Interviewer: The target is a phage tail assembly protein, possibly a single domain of it, with this sequence: MSAKIYDISMYITNELPKVVITNDLIVTVNNRKSAVLNVQAMLTEVEKKSNAGELSEEDTSEIAIMEKALKILVGGKSADAINELDLPLPEYKKVYETIMAAATGEDPESLKETP

The starting design is a 94-residue minibinder: SKKKKKAKKLKELVDLALSVLRFLIFILKQFVKQSGGKVSGKTNEDVKEFIKTYREIYKEFKKATSTESLKKIKKKLIKLRRKVIKLIKKLVDQ

Backbone model:
């Protein structure tokens, strides 16, 4: 009695995407379902605190959301390294969007255009 | 000028908020796709409506140059964000 073997190992890399931010800063992006769910849970908590008046409604809430999402998706060490770059907002947005694209497999430009 | 600089900063921050909302819509699409045929027809219609509303907001955003118009756009995006989060939570909880 022999078992049939279905070998898909050539299709299974089990590798996480990487984003090159600078020559000296390469981050690994957690694109697993659990990381995406953790981002959703974090956003739910931020909205809850914002509605309760516990967070300022100032522009920092969007930056704080991005920082928390990055921490979940690239880890605390990498998120801290990104923050230490002290990037201008347009460049920080580019880093965030590139990491989000790596995490979701979506094109960040797809919703900016009419069909 | 001081007014023009304030509007430019606000536009950059609204742009960040739209990027966060885009990410949330991508999460929602991923959950709907992974659920296969288990999501209701109403859920599918809601997702289509959220995407349509997002595109309308983004179109207004591209044209916006004043603090007043940008604040109005931020109110619209926050309203849509709340709806998207609510639907994501519903799908996670079922």
């Amino acid at each position: 009695m022999s078992a049939k073997i279905y070998d898909i190992s050539m299709y299974i890399t089990n590798e996480l995407p990487k984003v090159v931010i600078t020559n000296d800063l390469i981050v690994t992006v957690n694109n697993r379902k659990s990381a995406v769910l953790n981002v959703q849970a974090m956003l739910t908590e931020v909205e809850k605190k914002s509605n309760a008046g516990e967070l300022s409604e100032e522009d920092t809430s969007e930056i704080a959301i991005m920082e928390k999402a990055l921490k979940i998706l690239v880890g605390g060490k990498s998120a801290d390294a990104i923050n230490e770059l002290d990037l201008p907002l347009p460049e920080y947005k580019k880093v965030y969007e590139t990491i989000m694209a790596a995490a979701t497999g979506e094109d960040p430009e797809s919703l900016k255009e009419t069909p | 000028s001081k007014k023009k600089k304030k509007a430019k900063k606000l536009k950059e921050l609204v742009d960040l908020a739209l990027s966060v909302l885009r990410f949330l819509i991508f999460i929602l699409k991923q959950f709907v796709k992974q659920s296969g045929g288990k999501v209701s027809g109403k859920t599918n219609e809601d997702v289509k409506e959220f995407i349509k509303t997002y595109r309308e907001i983004y179109k207004e955003f591209k044209k916006a140059t004043s603090t007043e118009s940008l604040k109005k756009i931020k109110k619209k995006l926050i309203k849509l964000r709340r709806k998207v989060i609510k639907l994501i939570k519903k799908l996670v909880d079922q």

Where do the two meet?

Designer: The binder's first helix lies along a mostly helical site that includes target Val36, Leu43, Met66 and Met100, with charged Glu62, Lys93 and Glu97 nearby. Its second helix meets the target's tail around Leu111, and its third reaches target Gln40 and Glu62. All the structures and outcomes here are computed, and none has been checked by experiment.

Interviewer: Each candidate mutates the best binder so far, the parent sequence. In helix 1, Asp15 forms a salt bridge with target Lys93. Does D15Y make it bind better?

Designer: No, it is predicted to bind worse, and the candidate is dropped. It cannot be placed reliably on the target. Tyrosine is bulky and uncharged, so losing the charge pair is a plausible cause.

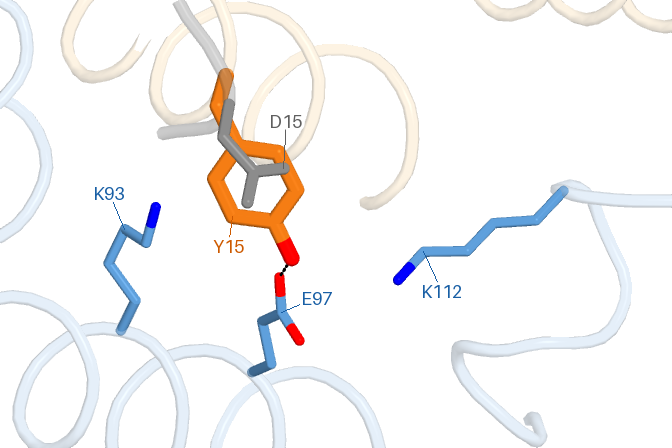
D15Y near target Lys93, Glu97 and Lys112, with the old side chain gray, the new one orange and target residues blue. Each close-up shows one of several predicted models, with close polar atoms joined by dashes; some don't hold up in repeat predictions, and the text doesn't count them.

Interviewer: Binder Val20 touches target Ile65 and Met66. Arg22 pairs with target Glu97 but lies near positive Lys93 and Lys112, while Val92 in helix 3 grazes target Leu37 and Gln40. What is the expected effect of V20L, R22V and V92R?

Designer: They are expected to enhance binding, and this becomes the parent sequence. Leu20 reaches target Leu43, Val22 rests on target Pro108 and Leu111, and Arg92 hydrogen-bonds to target Gln40. Relief of charge repulsion may outweigh the lost salt bridge, though any of the three mutations could be responsible.

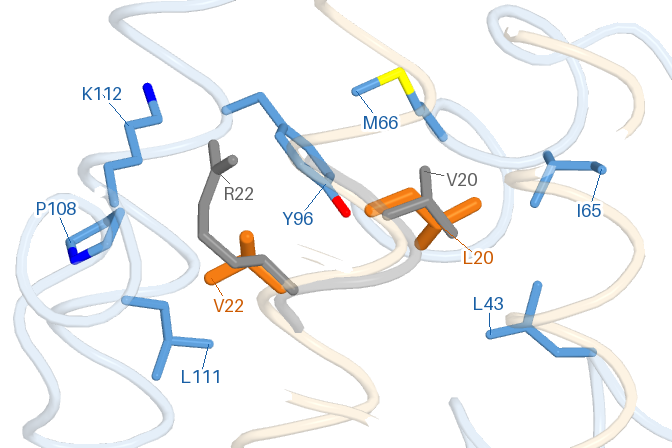
R22V and V20L among target Leu43, Ile65, Met66, Pro108 and Leu111.

Interviewer: Binder Leu13 sits against target Ile63 and Leu89. Is binding lost with L13I?

Designer: No, it is predicted to be preserved, and the parent sequence stays. Ile13 only brushes target Glu62 and Leu89, suggesting that close packing here is dispensable.

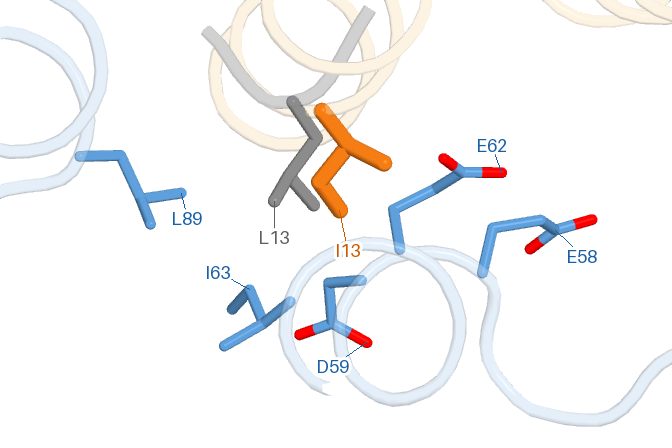
L13I beside target Glu62, Ile63 and Leu89.

Interviewer: Arg82, in helix 3, makes a salt bridge with target Glu47. With R82K, does the binder hold on any differently?

Designer: Not really; the modelled hold is the same, so arginine stays. Lysine still touches target Glu47 without the salt bridge, which apparently contributes little.

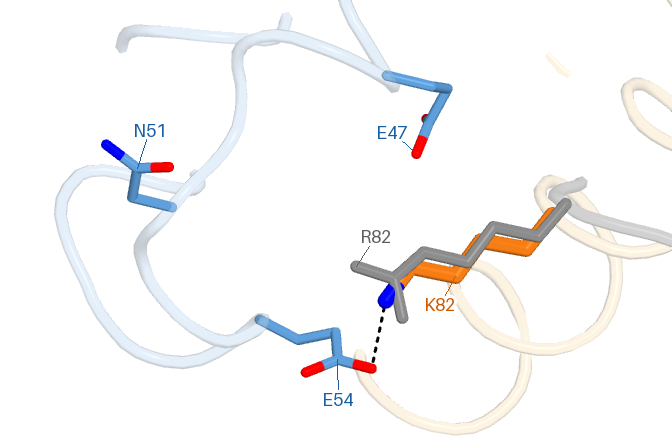
R82K near target Glu47, Asn51 and Glu54.

Interviewer: Binder Phe26 covers target Thr104, Glu106, Asp107, Pro108 and Leu111. Gln30 hydrogen-bonds to the backbone of target Thr104, and Gln34 skims target Lys33. Do F26I, Q30K and Q34F improve binding?

Designer: No, predicted binding stays about the same, and they are not kept. Ile26 retains most of the ring's contacts and Phe34 leans on target Lys33, but Lys30 loses the hydrogen bond. Gains and losses may cancel.

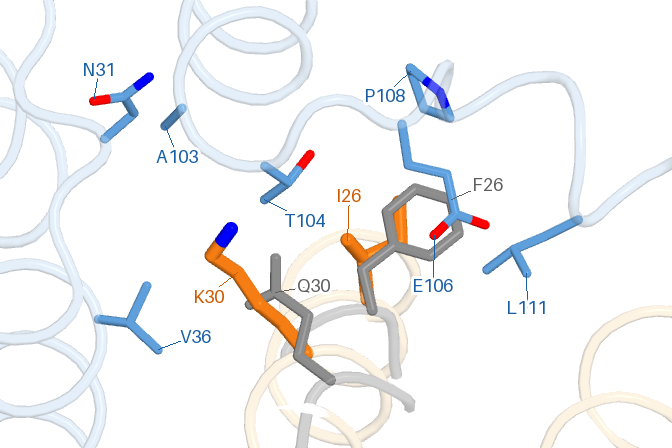
F26I and Q30K near target Val36, Thr104, Pro108 and Leu111.

Interviewer: Binder Ser19 hydrogen-bonds to target Glu97, Phe23 contacts target Val39, Leu73, Met100 and Thr104, and Tyr58 touches target Lys112. What should S19L, F23I and Y58W do, together with F26H at the ring over target Pro108?

Designer: They are expected to diminish binding, so the parent sequence stands. Leu19 cannot make serine's hydrogen bond, and Ile23 touches only target Tyr96 and Met100. His26 bonds to the backbone of target Asp107 but leaves Pro108, while Trp58 stays on target Lys112. Several of these changes could be costly.

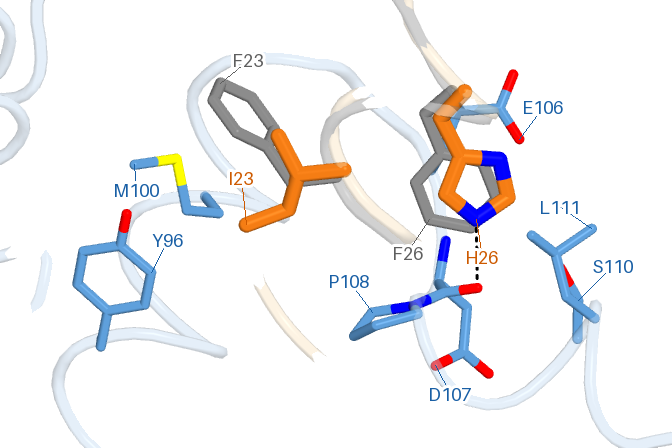
F26H and F23I with target Tyr96, Met100, Asp107, Pro108 and Leu111.

Interviewer: Binder Ile27 touches target Val36. In helix 2, Ile51 touches target Leu111 and Arg55 hydrogen-bonds to that residue's backbone. Is binding lost with I27V, I51T and R55E, plus F26R next to the same leucine?

Designer: No, it is preserved in the prediction, though nothing is carried forward. Val27 keeps its contact, while Thr51 and Glu55 largely let go. Arg26 forms a salt bridge with target Glu106 and hydrogen bonds to target Ser110 and Thr114, perhaps making up for the loosening of helix 2.

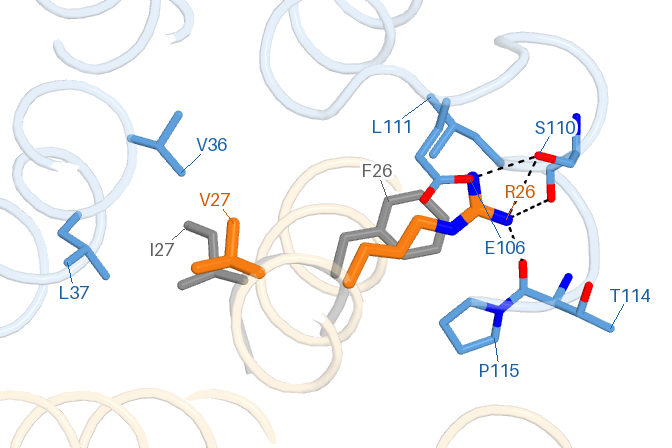
F26R and I27V with target Val36, Glu106, Ser110, Thr114 and Pro115.

Interviewer: Binder Phe26 and Arg55 both meet the target's tail, and Gln34 lies just within reach of target Lys33. With F26Y, Q34W and R55V, does the hold change?

Designer: Yes, the binder is predicted to lose some hold, and the candidate is set aside. Tyr26 adds a hydrogen bond to the backbone of target Asp107, and Trp34 covers target Lys33, Val36 and Leu37. Val55, however, scarcely reaches the tail. Losing the arginine is a possible cause, though it is not isolated here.

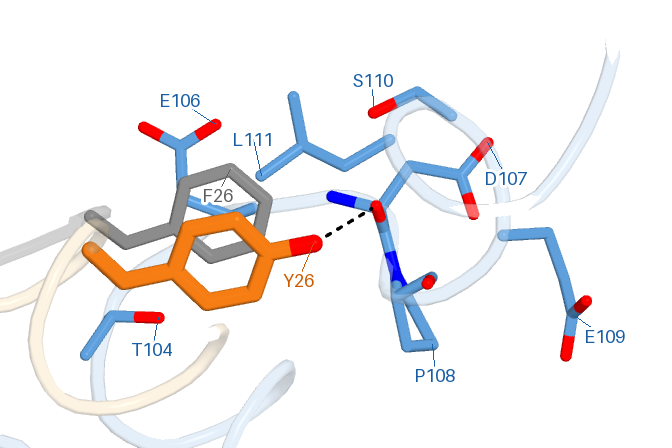
F26Y beside target Thr104, Glu106, Asp107, Pro108 and Leu111.

Interviewer: Besides bonding to the backbone of target Leu111, binder Arg55 rests on target Glu113. Does R55M alone give better binding?

Designer: No, modelled binding is worse, so arginine remains. Methionine touches target Leu111 and Thr114 but cannot donate the hydrogen bond, and binder Val22, Ile51 and Tyr54 also lose contacts with the tail. Arginine probably helps position that stretch, a job Arg26 may have taken over in the R55E candidate.

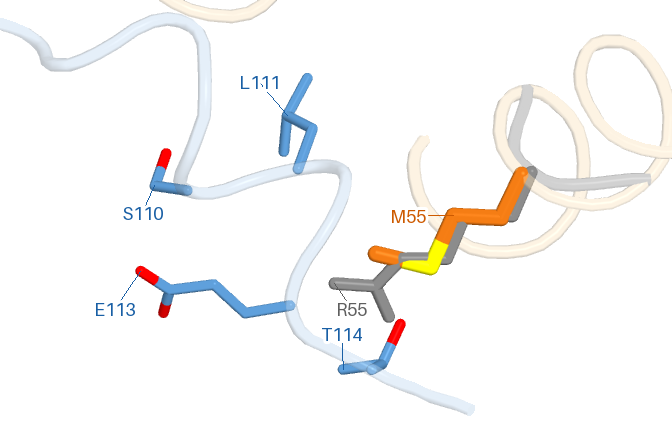
R55M near target Ser110, Leu111, Glu113 and Thr114.

Interviewer: What is expected from R82Q, at the binder arginine paired with target Glu47?

Designer: It is expected to have essentially no effect, and is not adopted. Gln82 makes no lasting contact with the target. Together with R82K, that suggests this salt bridge is optional.

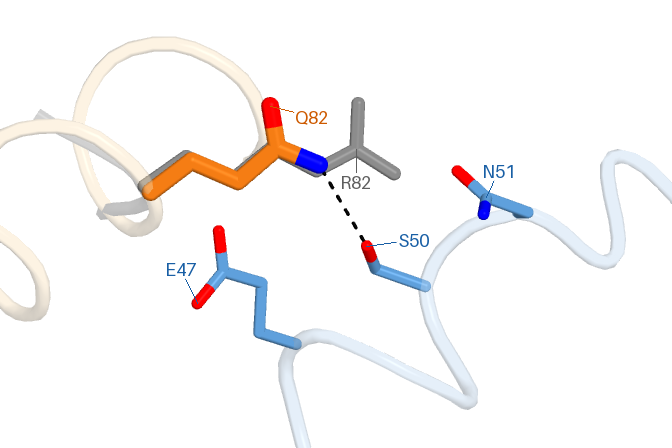
R82Q near target Glu47, Ser50 and Asn51.

Interviewer: Binder Leu16 nestles against target Met66, Tyr92 and Lys93, Leu24 touches target Leu43, and Ile88 touches target Gln40. Is binding lost with L16E, L24F and I88T?

Designer: Yes, predicted binding declines sharply, and the parent sequence stays. Phe24 and Thr88 keep their partners, but Glu16 leaves leucine's site and lies near target Glu62, which has the same charge. Lost hydrophobic packing plus repulsion is the likeliest explanation, although three residues change at once.

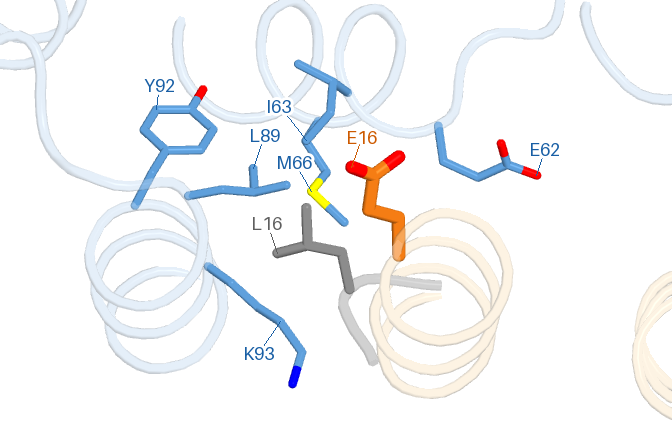
L16E among target Glu62, Ile63, Met66, Tyr92 and Lys93.

Interviewer: Binder Phe26 spans target Thr104 to Leu111, Ile27 sits on target Val36, and Gln34 grazes target Lys33. Does the binder hold on differently with F26I, I27L and Q34F?

Designer: Yes, it is predicted to hold on better, and this is the new parent sequence. Ile26 stays on target Thr104, Glu106 and Pro108. Leu27 touches target Val39, with its backbone hydrogen-bonded to target Gln40, and Phe34 covers target Lys33 and Val36. F26I and Q34F made no net difference alongside Q30K, so the gain may come from adding Leu27, keeping Gln30, or both.

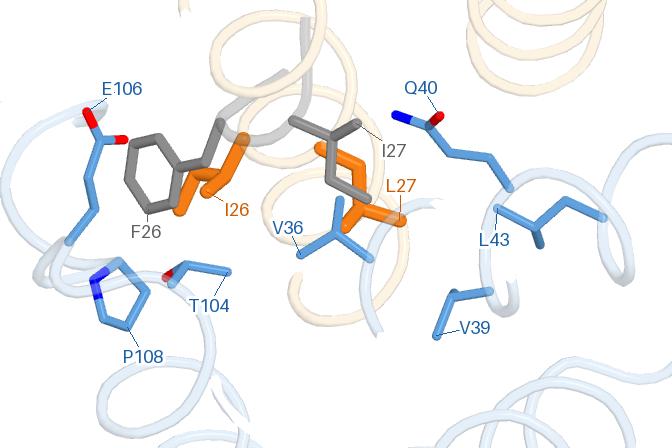
F26I and I27L with target Val36, Val39, Gln40, Thr104 and Pro108.

Interviewer: Lys3, near the start of helix 1, has no stable contact with the target. Does K3L improve binding?

Designer: No, computed binding stays about the same, and lysine is kept. Leucine makes no stable contact either, presumably because the position is too far from the interface.

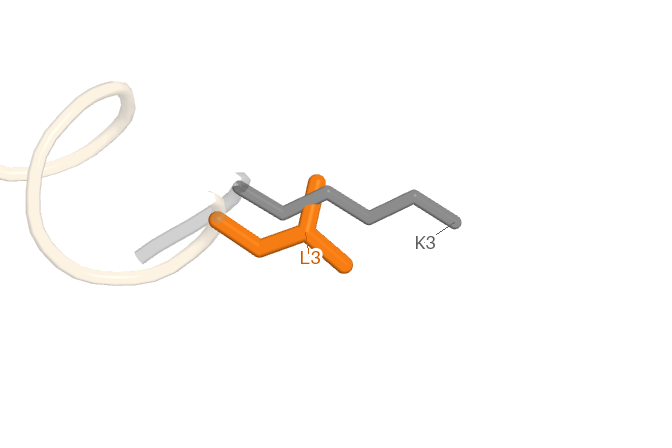
K3L, with no target residue close enough to be drawn.

Interviewer: Binder Leu13 now touches target Leu89, Ala17 sits against target Glu62, and Arg81 forms a salt bridge with that glutamate. What is the expected effect of L13T, A17H and R81K?

Designer: They are expected to diminish binding greatly, and are discarded. Thr13 loses contact, yet His17 hydrogen-bonds to target Glu62 and Lys81 keeps the salt bridge, so those contacts hardly explain so large a drop. Histidine may crowd a spot suited to alanine, since binder Leu20 also comes off target Met66.

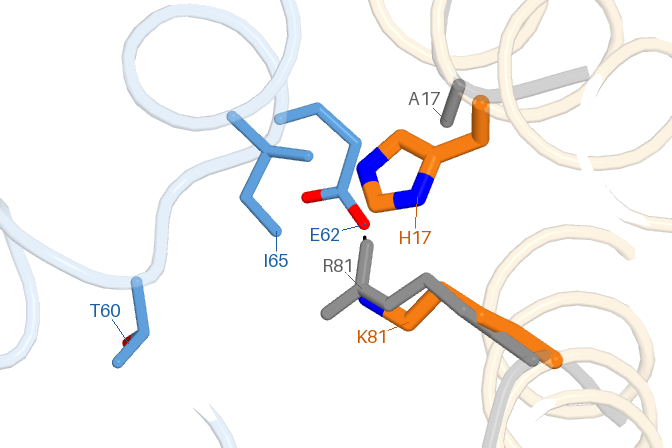
R81K and A17H near target Thr60, Glu62 and Ile65.

Interviewer: Binder Phe31 lies on target Leu37 and Gln40. Is binding lost with F31A?

Designer: No, the prediction is a gain, and Ala31 joins the parent sequence. Alanine only brushes target Gln40, while binder Phe34 now reaches target Leu37. The two rings, one helical turn apart, may have been competing for the same space.

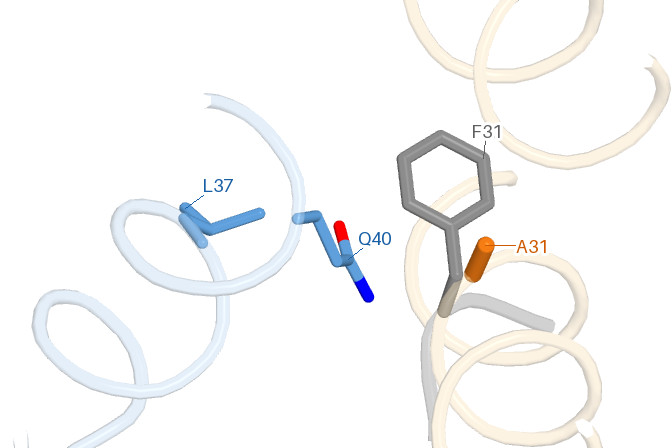
F31A beside target Leu37 and Gln40.

Interviewer: Binder Ala17 touches target Glu62, and Val22 touches target Pro108 and Leu111. Leu27 bonds through its backbone to target Gln40, and Gln30 to the backbone of target Thr104. Do A17I, V22I, L27I and Q30E change the hold?

Designer: Yes, the modelled hold is far weaker, and the parent sequence stands. No trustworthy arrangement of the complex emerges, so any reason is tentative. Ile17 may be too bulky, and the Glu30 side chain cannot donate a hydrogen bond to a backbone carbonyl.

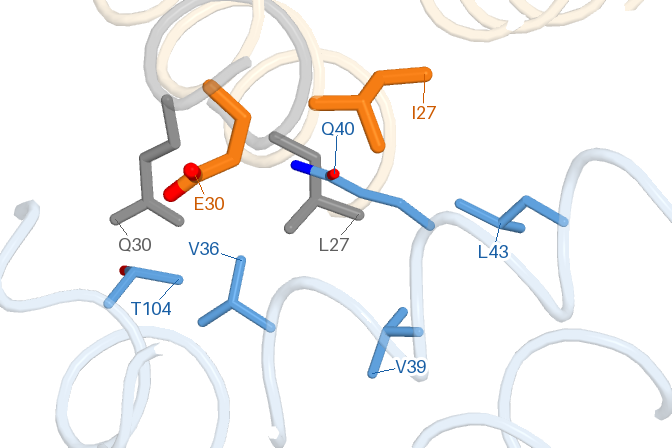
Q30E and L27I, laid onto the parent sequence's pose, near target Val36, Val39, Gln40, Leu43 and Thr104.

Interviewer: Binder Phe23 contacts target Val39, Tyr96 and Met100, and Leu24 touches target Leu43. In helix 3, Lys74 pairs with target Glu62 and Lys89 touches target Thr44. Do F23T, L24A, K74R and K89A make it bind better?

Designer: Yes, predicted binding goes up, and all four enter the parent sequence. Thr23 hydrogen-bonds to target Tyr96 and still touches Met100, while Ala24 loses contact. Arg74 and Ala89 keep their partners. Binder Leu16 gains target Leu89, and Ile26 gains target Pro108 and Leu111, so smaller side chains may let helix 1 settle better. No single mutation can take the credit.

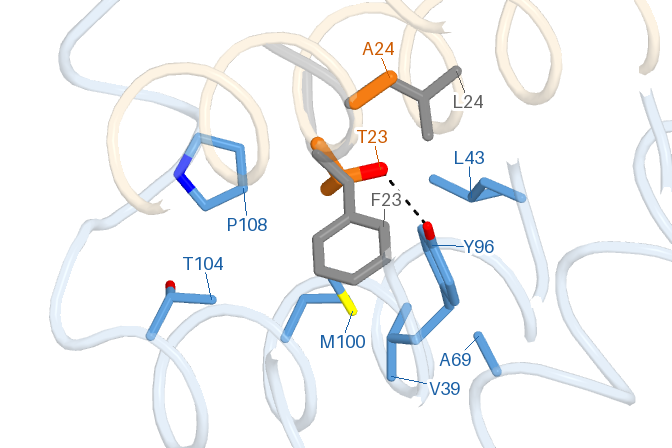
F23T and L24A among target Val39, Leu43, Tyr96 and Met100.

Interviewer: Binder Glu12 rests on target Leu89 and Pro90. Gln30 touches target Val36 and bonds to the backbone of target Thr104, and Ile85 lies across target Leu43, Thr44 and Glu47. What is expected from E12L, Q30N and I85K?

Designer: They are expected to diminish binding, and are not kept. Leu12 only skims its partners, and the shorter Asn30 loses the hydrogen bond. Lys85 gains a salt bridge with target Glu47 but leaves Leu43 and Thr44. That charge pair seems not to repay the combined losses.

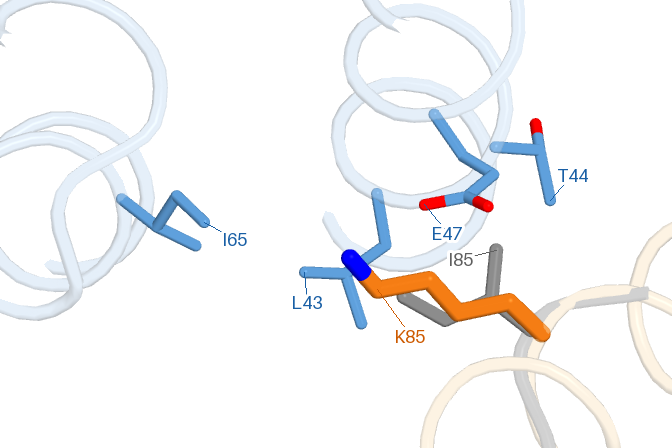
I85K near target Leu43, Thr44, Glu47 and Ile65.

Interviewer: Which design comes out best overall?

Designer: It carries V20L, R22V, F23T, L24A, F26I, I27L, F31A, Q34F, K74R, K89A and V92R. It is predicted to bind far better than the start, with a confidently modelled interface: SKKKKKAKKLKELVDLALSLLVTAIILLKQAVKFSGGKVSGKTNEDVKEFIKTYREIYKEFKKATSTESLKKIRKKLIKLRRKVIKLIAKLRDQ

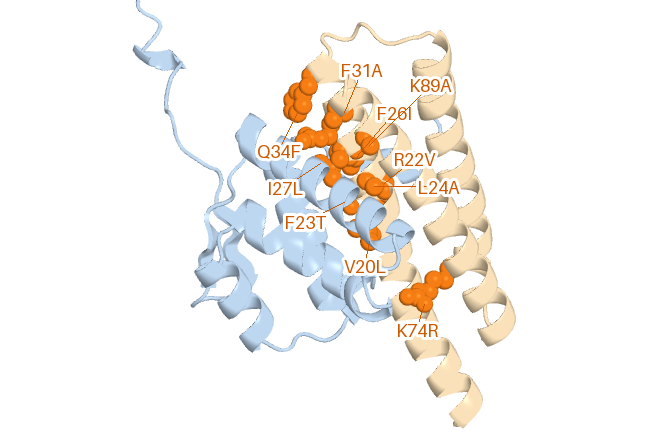
The final complex, with the target pale blue, the binder pale orange and side chains that differ from the start as orange spheres.

Interviewer: What does this target want from a binder?

Designer: The predictions favor a first helix lined with moderately sized hydrophobic residues: Leu16 and Leu20 around target Met66, Val22 and Ile26 on target Pro108 and Leu111, and Leu27 by target Val39. They favor Phe34 over target Val36 and Leu37, with a small residue at 31 and probably at 17.

The favored polar partners are Asp15 for target Lys93, Ser19 for target Glu97, Thr23 for target Tyr96, Gln30 for the backbone of target Thr104, and Arg55 for the tail's backbone. Helix 3 adds Ile85 on target Leu43 and Arg92 near target Gln40, while position 82 is tolerant.

The evidence is most direct for positions 15, 31 and 55, which change alone; much of the rest comes from grouped mutations. The predictions argue against an acid at 16, bulk at 17, and giving up the polar contacts at 15 or 55 with nothing to replace them.